Reshaping an antibody interface on a PepSY-like domain

How can an antibody grip a surface where acids and amides lie among hydrophobic side chains? Covering nonpolar atoms is generally favorable, but each buried polar group needs a partner to replace the water it loses. That is the problem at this largely helical site on a PepSY-like domain-containing protein from Muribaculaceae.

Target sequence: MMTIATTLASVLLSISTLFSFDRERIIEFDQLPQVSQEFIQANFPSHEISYIIEENELTHTTYDVKFTNGDNIEFRGNGEWKEIDCEYNNIPDSAVPSQLLDYVKAKHPKNMIEKLSREYNRYEVELNNGLEIVFNSNFEVLRYDD

Starting antibody Fv: VH: QVQLVQSGAEVKKPGSSVKVSCKASGGTSYGFTVSWVRQAPGQGLEWMGWIMSVYDQTNYAQKFQGRVIITADESSNTAYMELNSLKSEDTAVYYCAKLIYYPPRDPGSNNGFALDIWGQGTMVTVSS VL: DIVLTQTPLSLPVSLGDQASISCRSSQSLYNSLVKNNFHWYLQKPGQSPKLLIYKVSNRASGVPDRFSGSGSGTDFTLKISRVEAEDLGVYFCSQVGEGLRVTFGAGTKLELK

Computed backbone of the complex, before any changes:
């Protein structure tokens, strides 16, 4: 939707609105990076996609994949996942780095992983009991939260 | 444009292991998914497994689970297949192949993936 | 895993003959993201397999139009309208299924009588 620039003194507001609308679009599965398509097919083969939003910033792109069951995967512009949120279901074991999965199975055998995120040098794992575990990039536990 | 070049032929004794390399060159896509397929003399093609190099994630055919280890070095664009506890029936040509995406050509058709780029094959002979 | 059953296993022909190869899947090849992710390969003696037909009916680059693929669900067919010498070799059907797992048919050797 185009914002009408009826106030020239609001150029900054118009630019902000333009960024919001022009930088987000719905895309088809085949417009995802190939590694993202492969990840979904390998690990989420029974999930059905509701929609995919491509968000373009000036310096990077992200992709948000929403499944019909409410689960969500956010991918970076290079196609690597940034966040897997299976709040209504557990994350499939195959989608979890084995070092994180092994730790959770050994230390928290009665719980399942609902959310997994990774930043530049950290992983965050959220269990179905609300416990959060923070790992460094070498898969060593830094702390527990919550 | 992508080419897959495999390591040379190997002769092995029963009970030993073999590790075959597959180097990818050319192409521009980030990361790669490589499958390994073998073919015994006079026999058909047998899929062994794949690796998604970006995630260091593997998937193995049931027949090879526990004996095959597929790895990748993303910095050198090289995948490896190691087969342990070799037997004479493991004598085969071992291929690496890259999974290539095919987008829909027509409205309403679906996308697909096929092994479209194959290495030259590596003969592994297991004999006593 | 999905089993692909290829028939015939050997197909003797004369040059110029029509040829037909069948492949039957143990399960329907439907996936909500990818339907009929089914392919044909040709392996000539001493060579790696080469993709011939992808997604049931699409010819790979450089494949002549005498090759055609058809089918859906569980039953798939490769046809060659007039066999030429360069078509001799072993034909494999293949599928890529859930988890990106791959299976192959046993192969059909197309050979001169």
């Amino acid at each position: 939707m185009m914002t009408i620039a009826t106030t020239l003194a609001s150029v900054l507001l118009s630019i902000s609105t333009l960024f919001s609308f022009d930088r987000e679009r719905i895309i088809e599965f085949d417009q995802l990076p190939q590694v993202s398509q492969e990840f979904i097919q390998a690990n989420f083969p029974s999930h059905e996609i509701s929609y995919i939003i491509e968000e373009n910033e000036l310096t990077h792109t992200t992709y948000d994949v929403k499944f019909t069951n409410g689960d969500n995967i956010e991918f970076r512009g290079n196609g690597e996942w940034k966040e897997i949120d299976c709040e209504y279901n557990n994350i499939p074991d195959s989608a979890v780095p084995s070092q994180l999965l092994d730790y959770v199975k050994a230390k928290h055998p009665k719980n399942m992983i609902e959310k997994l995120s990774r930043e530049y040098n950290r992983y965050e794992v959220e269990l179905n009991n609300g416990l959060e575990i923070v790992f460094n990039s070498n898969f060593e536990v830094l702390r527990y939260d919550d | 444009q992508v080419q897959l070049v495999q390591s040379g032929a190997e002769v092995k004794k029963p009970g030993s292991s073999v590790k075959v390399s597959c180097k990818a060159s050319g192409g521009t896509s980030y990361g790669f998914t490589v499958s390994w397929v073998r073919q015994a003399p006079g026999q058909g093609l047998e899929w062994m497994g794949w690796i998604m190099s970006v995630y260091d994630q593997t998937n193995y055919a049931q027949k090879f689970q526990g004996r095959v280890i597929i790895t990748a070095d993303e910095s050198s664009n090289t995948a490896y297949m190691e087969l342990n506890s070799l037997k004479s029936e493991d004598t085969a040509v071992y291929y690496c192949a890259k999974l290539i995406y095919y987008p829909p050509r027509d409205p309403g058709s679906n996308n697909g993936f096929a092994l479209d780029i194959w290495g030259q094959g590596t003969m592994v002979t297991v004999s006593s | 895993d999905i089993v692909l059953t290829q028939t015939p296993l050997s197909l003797p022909v004369s040059l110029g003959d029509q040829a037909s190869i069948s492949c039957r899947s143990s399960q329907s090849l439907y996936n909500s993201l990818v339907k009929n992710n089914f392919h044909w390969y040709l392996q000539k003696p001493g060579q790696s397999p080469k993709l011939l037909i992808y997604k049931v009916s699409n010819r790979a680059s450089g494949v002549p139009d005498r090759f055609s693929g058809s089918g859906s669900g569980t039953d798939f067919t490769l046809k060659i309208s007039r066999v030429e010498a360069e078509d001799l070799g072993v034909y494999f059907c293949s599928q890529v299924g859930e988890g990106l797992r791959v299976t192959f048919g046993a192969g059909t050797k197309l050979e001169l009588k």

Numbering is sequential along each chain, with no antibody scheme applied. All structures and effects on binding are a prediction model's presumably sensible guesses, and none has been measured. Each variant is compared with the template, the best design so far, and its substitutions carry forward only where stated.

What does heavy-chain Y101->D do in CDR-H3?

Prediction: It is predicted to weaken binding greatly. The tyrosine rests against target Q34 and Q37, whereas the variant has no reliable pose. Lost packing may contribute, as may an added negative charge facing an acidic surface.

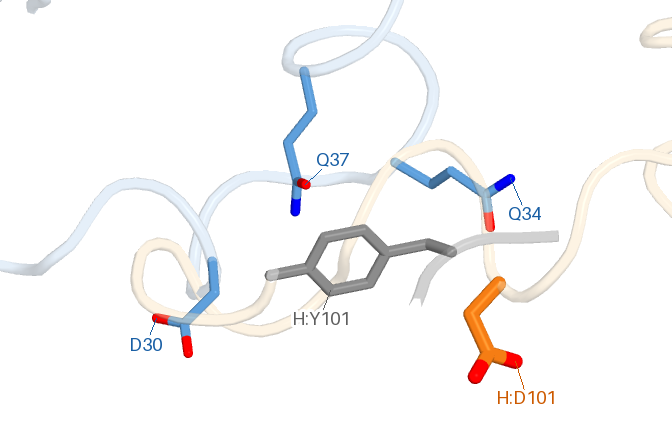
Heavy-chain Y101->D is overlaid on the earlier pose, with the old side chain gray, the new one orange, and target D30, Q34 and Q37 blue. In every panel, a dashed line is a polar contact in that particular model; only those that persist from model to model count as bonds in the text.

How does light-chain E98->P fare in CDR-L3?

Prediction: This variant is predicted to bind better and becomes the template. Both side chains touch target P45, while light-chain S32 gains a hydrogen bond to the target H47 backbone. Proline may help by stiffening the loop or by removing a negative charge.

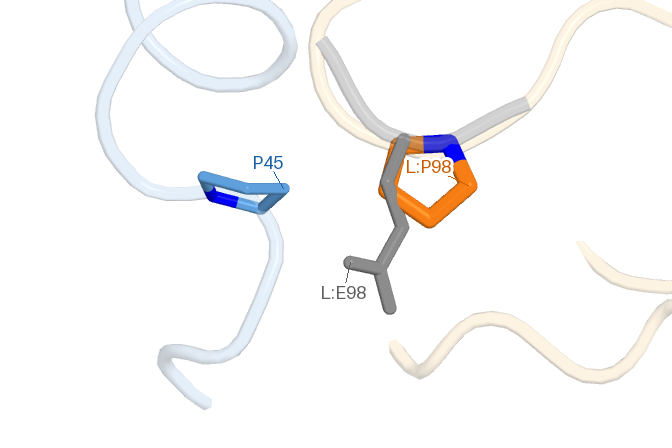
Light-chain E98->P is shown beside target P45.

What follows from heavy-chain Q57->T in CDR-H2?

Prediction: The substitution is predicted to be strongly deleterious. Glutamine hydrogen-bonds to target N43 and the backbone of target S94, and with threonine the complex cannot be modelled confidently. Threonine is probably too short to bridge those partners.

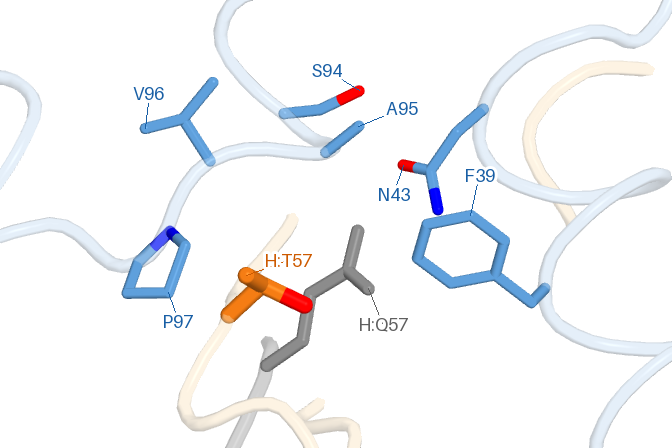
Heavy-chain Q57->T appears with target F39, N43 and S94.

What happens with heavy-chain Q57->L/F113->Q?

Prediction: The pair is predicted to impair binding severely. Leucine cannot form the side-chain hydrogen bonds of Q57, and CDR-H3 gives up the ring that lies against target Q41. No dependable pose emerges, and the two effects cannot be separated.

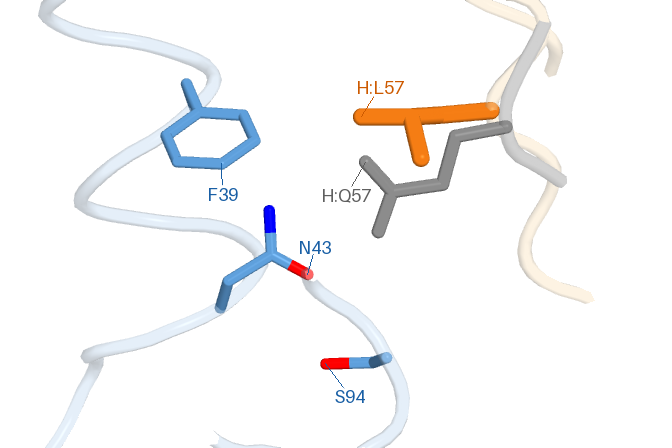
Heavy-chain Q57->L is overlaid on the earlier pose near target F39, N43 and S94.

And heavy-chain F113->N?

Prediction: It is predicted to strengthen binding and joins the template. Packing against target Q41 gives way to a hydrogen bond with it, suggesting that this amide suits a well-placed polar partner. Heavy-chain M52 also gains contact with target A42, although light-chain S32 and L33 lose their respective contacts with target H47 and I49.

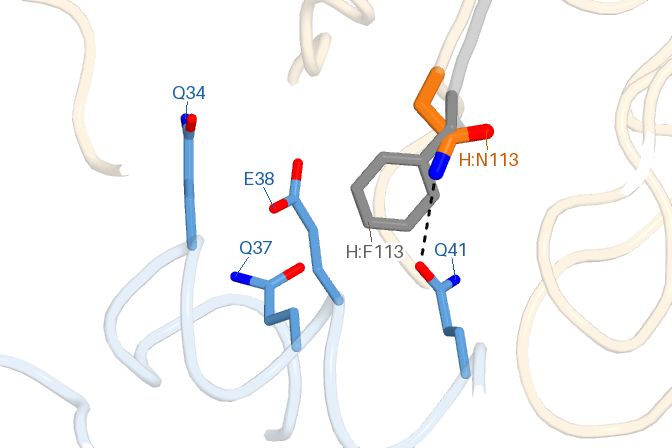
Heavy-chain F113->N is drawn with target Q34, Q37, E38 and Q41.

What is the effect of light-chain L100->N in CDR-L3?

Prediction: The variant is predicted to bind far worse. Leucine nestles against target E38, Q41 and A42, while asparagine leaves the pose uncertain. This stretch of helix seems to need a nonpolar cover for its carbon atoms, despite the polar groups nearby.

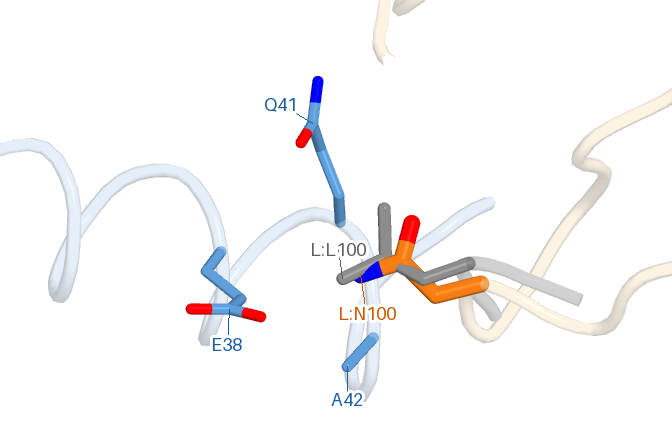
Light-chain L100->N is shown with target E38, Q41 and A42.

How does heavy-chain N110->M fare in CDR-H3?

Prediction: It is predicted to be neutral, so the template stands. Asparagine only grazes target F29, and methionine makes fuller contact. The extra packing brings no evident gain, perhaps because restraining a flexible side chain has a cost.

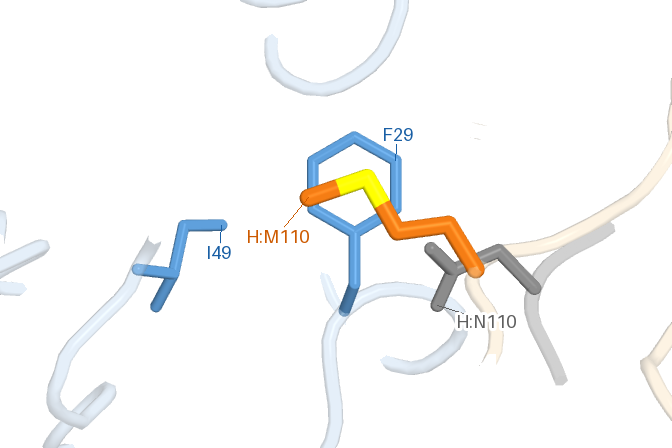
Heavy-chain N110->M appears with target F29 and I49.

What comes of heavy-chain Y55->F/light-chain V34->F?

Prediction: Together they are predicted to boost binding, and both are kept. In CDR-H2, F55 retains the tyrosine's packing with target V35, F39 and W81, but loses its contact with E80 and its hydrogen bond to the G79 backbone. In CDR-L1, F34 leans on target Q41, which valine hardly reaches. Either a less polar ring in a hydrophobic patch or better coverage of Q41 could explain the gain.

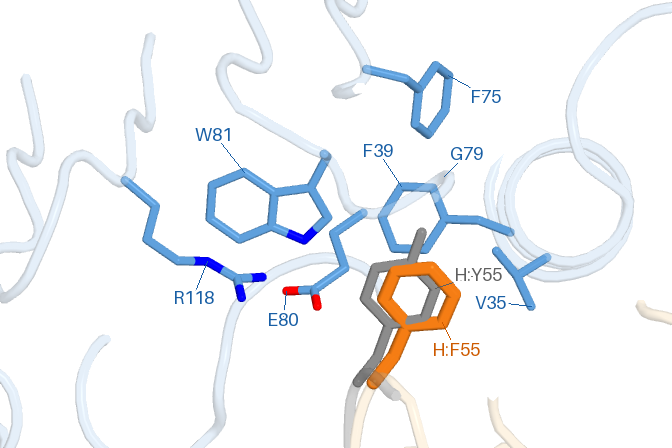
Heavy-chain Y55->F is drawn among target V35, F39, G79, E80 and W81.

What does light-chain L33->I do in CDR-L1?

Prediction: Binding is predicted to stay about the same, and leucine remains. Contact moves from target I40 and I49 to Q41, so the two hydrophobic isomers apparently offer comparable packing.

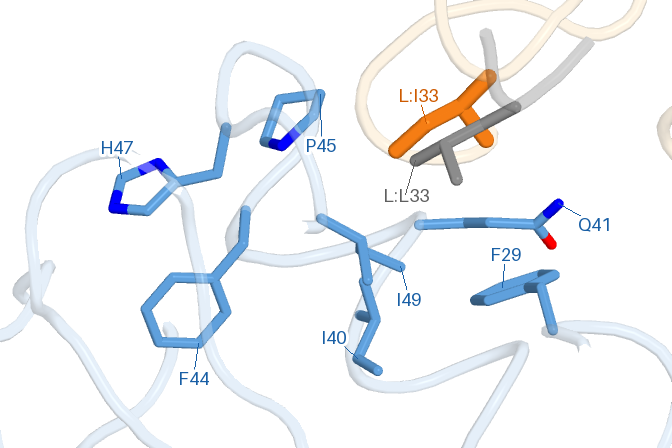
Light-chain L33->I is shown with target I40, Q41 and I49.

What about heavy-chain Y30->F in CDR-H1?

Prediction: This substitution is predicted to diminish binding. Tyrosine touches target V35, N78 and E80 and hydrogen-bonds to E80, while phenylalanine keeps only the N78 contact. The hydroxyl probably anchors the ring, and new packing between heavy-chain M52 and target F39 does not make up for it.

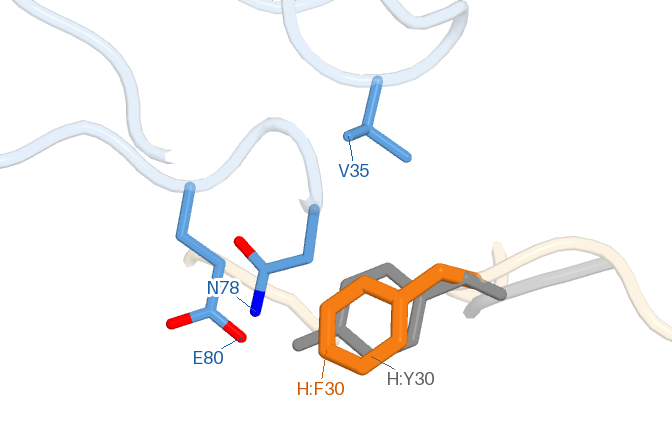
Heavy-chain Y30->F appears with target V35, N78 and E80.

How does heavy-chain T33->K/N111->Y turn out?

Prediction: The combination is predicted to be highly deleterious. In the template, T33 of CDR-H1 hydrogen-bonds to target E38, and N111 of CDR-H3 touches target D30. The variant cannot be placed reliably. Although lysine could in principle pair with E38, either larger side chain might crowd the interface.

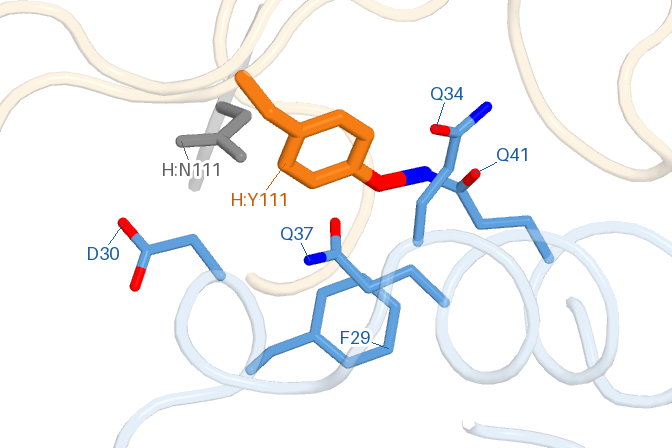
Heavy-chain N111->Y is drawn with target F29, D30 and Q34.

What happens with heavy-chain F55->I/light-chain F34->I?

Prediction: This variant is predicted to bind much worse. It removes the heavy-chain ring lying on target V35, F39 and W81 and the light-chain ring on target Q41, and no convincing pose results. Branched isoleucine may lack the reach or flat face needed at one or both positions.

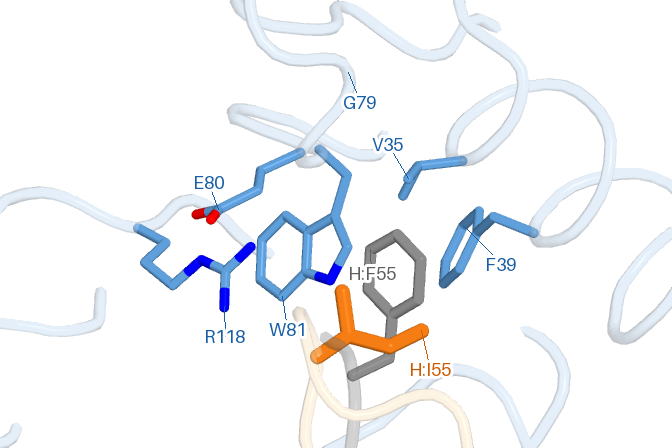
Heavy-chain F55->I is shown with target V35, F39 and W81.

And light-chain F34->R?

Prediction: Arginine is predicted to weaken binding. It only brushes target Q41, and the backbone hydrogen bond between light-chain G99 and Q41 disappears as several heavy-chain contacts rearrange. The ring may help seat this part of the interface in a way that a flexible, charged side chain does not.

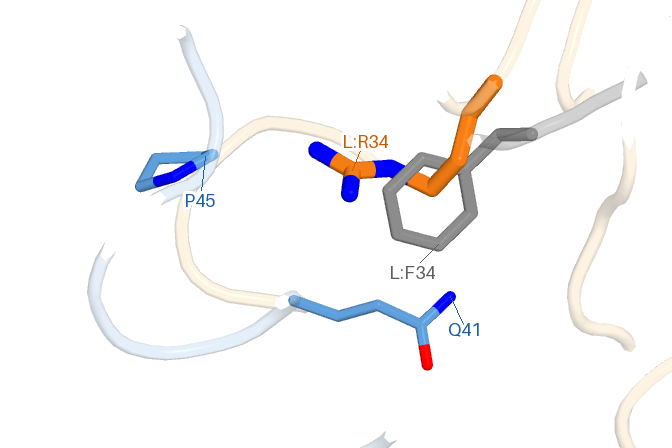
Light-chain F34->R appears with target Q41 and P45.

What is the effect of heavy-chain Y101->P?

Prediction: It is predicted to be neutral and is not kept. Tyrosine now lies against target Q34 and E38, whereas proline just skims Q34. The pose shifts, bringing heavy-chain P104 onto target P33 and letting heavy-chain N110 hydrogen-bond to target Q37. These gains may offset the lost packing, including that of heavy-chain Y30 with target E80.

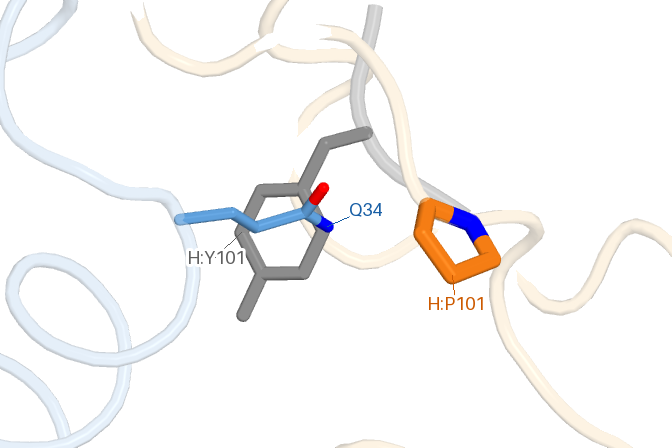
Heavy-chain Y101->P is shown near target Q34, with the old binder overlaid on the new pose.

What follows from heavy-chain Y30->S/N111->D?

Prediction: The pair is predicted to impair binding. Serine loses the hydrogen bond to target E80 and scarcely reaches target V35 and N78. Aspartate preserves contact with target D30 but puts two negative charges close together. Both are plausible costs, and neither is isolated here.

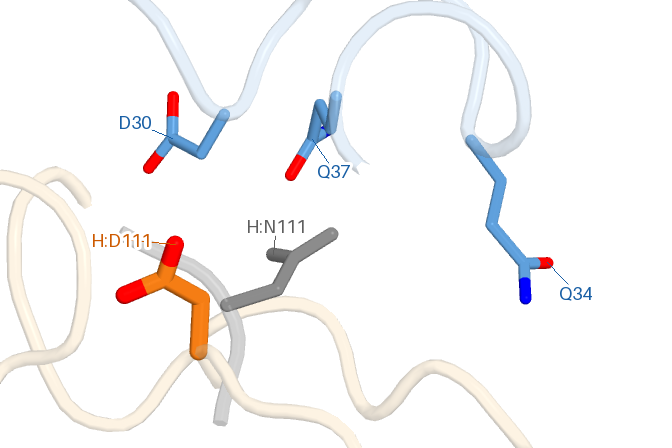
Heavy-chain N111->D is drawn with target D30, Q34 and Q37.

How does heavy-chain Y101->Q fare?

Prediction: Glutamine is predicted to improve binding and enters the template. It keeps contact with target Q34, trades E38 for Q37, and adds a hydrogen bond to Q41. An amide can both donate and accept hydrogen bonds, which probably suits this row of glutamines. Heavy-chain M52, P103 and N111 also gain contacts with target F39, D30 and F29 respectively, while heavy-chain Y30 leaves target V35.

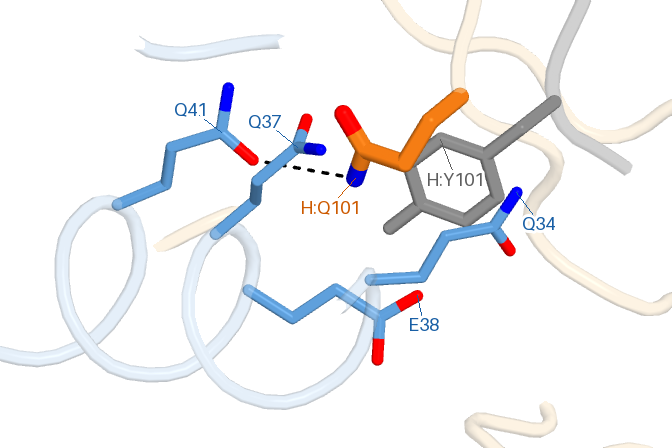
Heavy-chain Y101->Q appears with target Q34, Q37, E38 and Q41.

What does heavy-chain Q101->E do?

Prediction: It is predicted to diminish binding sharply. Glutamate holds none of glutamine's contacts steadily, and the pose shifts. Heavy-chain V54 separates from target V35, as do heavy-chain P103 and P104 from target D30. Since the side-chain shape hardly changes, the negative charge or the lost hydrogen-bond donor is the likely cause.

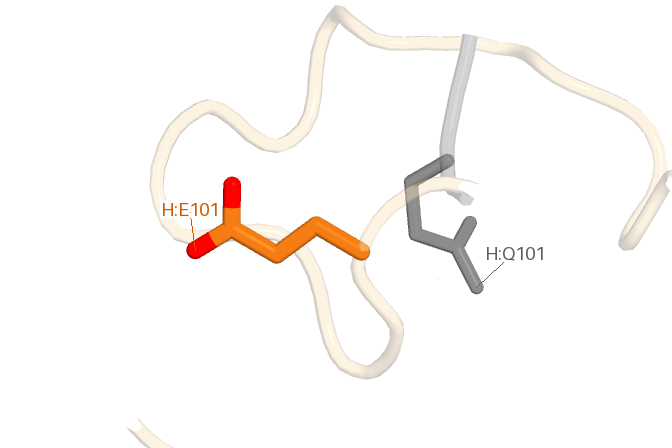
Heavy-chain Q101->E is shown with the old binder overlaid on the new pose.

The best design overall carries heavy-chain Y55->F/Y101->Q/F113->N and light-chain V34->F/E98->P. It is predicted to bind far better than the starting antibody, and its interface is modelled with confidence.

Final sequence: VH: QVQLVQSGAEVKKPGSSVKVSCKASGGTSYGFTVSWVRQAPGQGLEWMGWIMSVFDQTNYAQKFQGRVIITADESSNTAYMELNSLKSEDTAVYYCAKLIQYPPRDPGSNNGNALDIWGQGTMVTVSS VL: DIVLTQTPLSLPVSLGDQASISCRSSQSLYNSLFKNNFHWYLQKPGQSPKLLIYKVSNRASGVPDRFSGSGSGTDFTLKISRVEAEDLGVYFCSQVGPGLRVTFGAGTKLELK

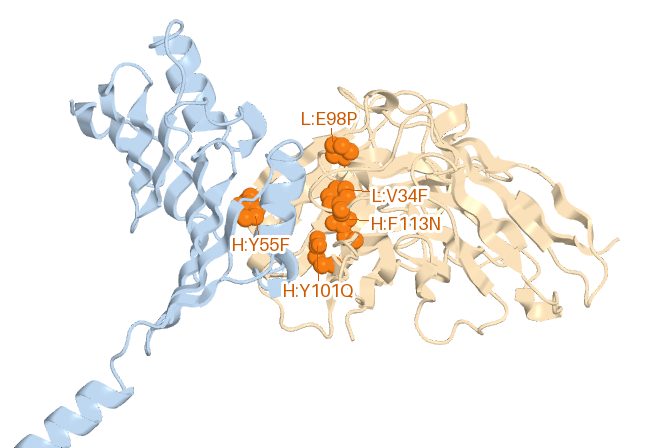
The final complex shows the target in pale blue and the binder in pale orange, with side chains that differ from the start as orange spheres.

Against this target, the predictions favor neutral hydrogen-bonding groups at the polar spots. On the heavy chain, these are Q101 and N113 for target Q41, Q57 for target N43 and the S94 backbone, and the Y30 hydroxyl for target E80. Heavy-chain T33 also bonds to target E38, though its importance is not tested alone.

For packing, they favor light-chain L100 on target E38, Q41 and A42, light-chain F34 on target Q41, and light-chain P98 on target P45. An aromatic ring at heavy-chain 55 appears to suit target V35, F39 and W81, on the evidence of paired substitutions only. Light-chain 33 and heavy-chain 110 tolerate the alternatives tried. The predictions argue against an acid at heavy-chain 101 and possibly 111, a shorter side chain at heavy-chain 57, loss of the tyrosine at heavy-chain 30, and polar or charged replacements for light-chain L100 and F34.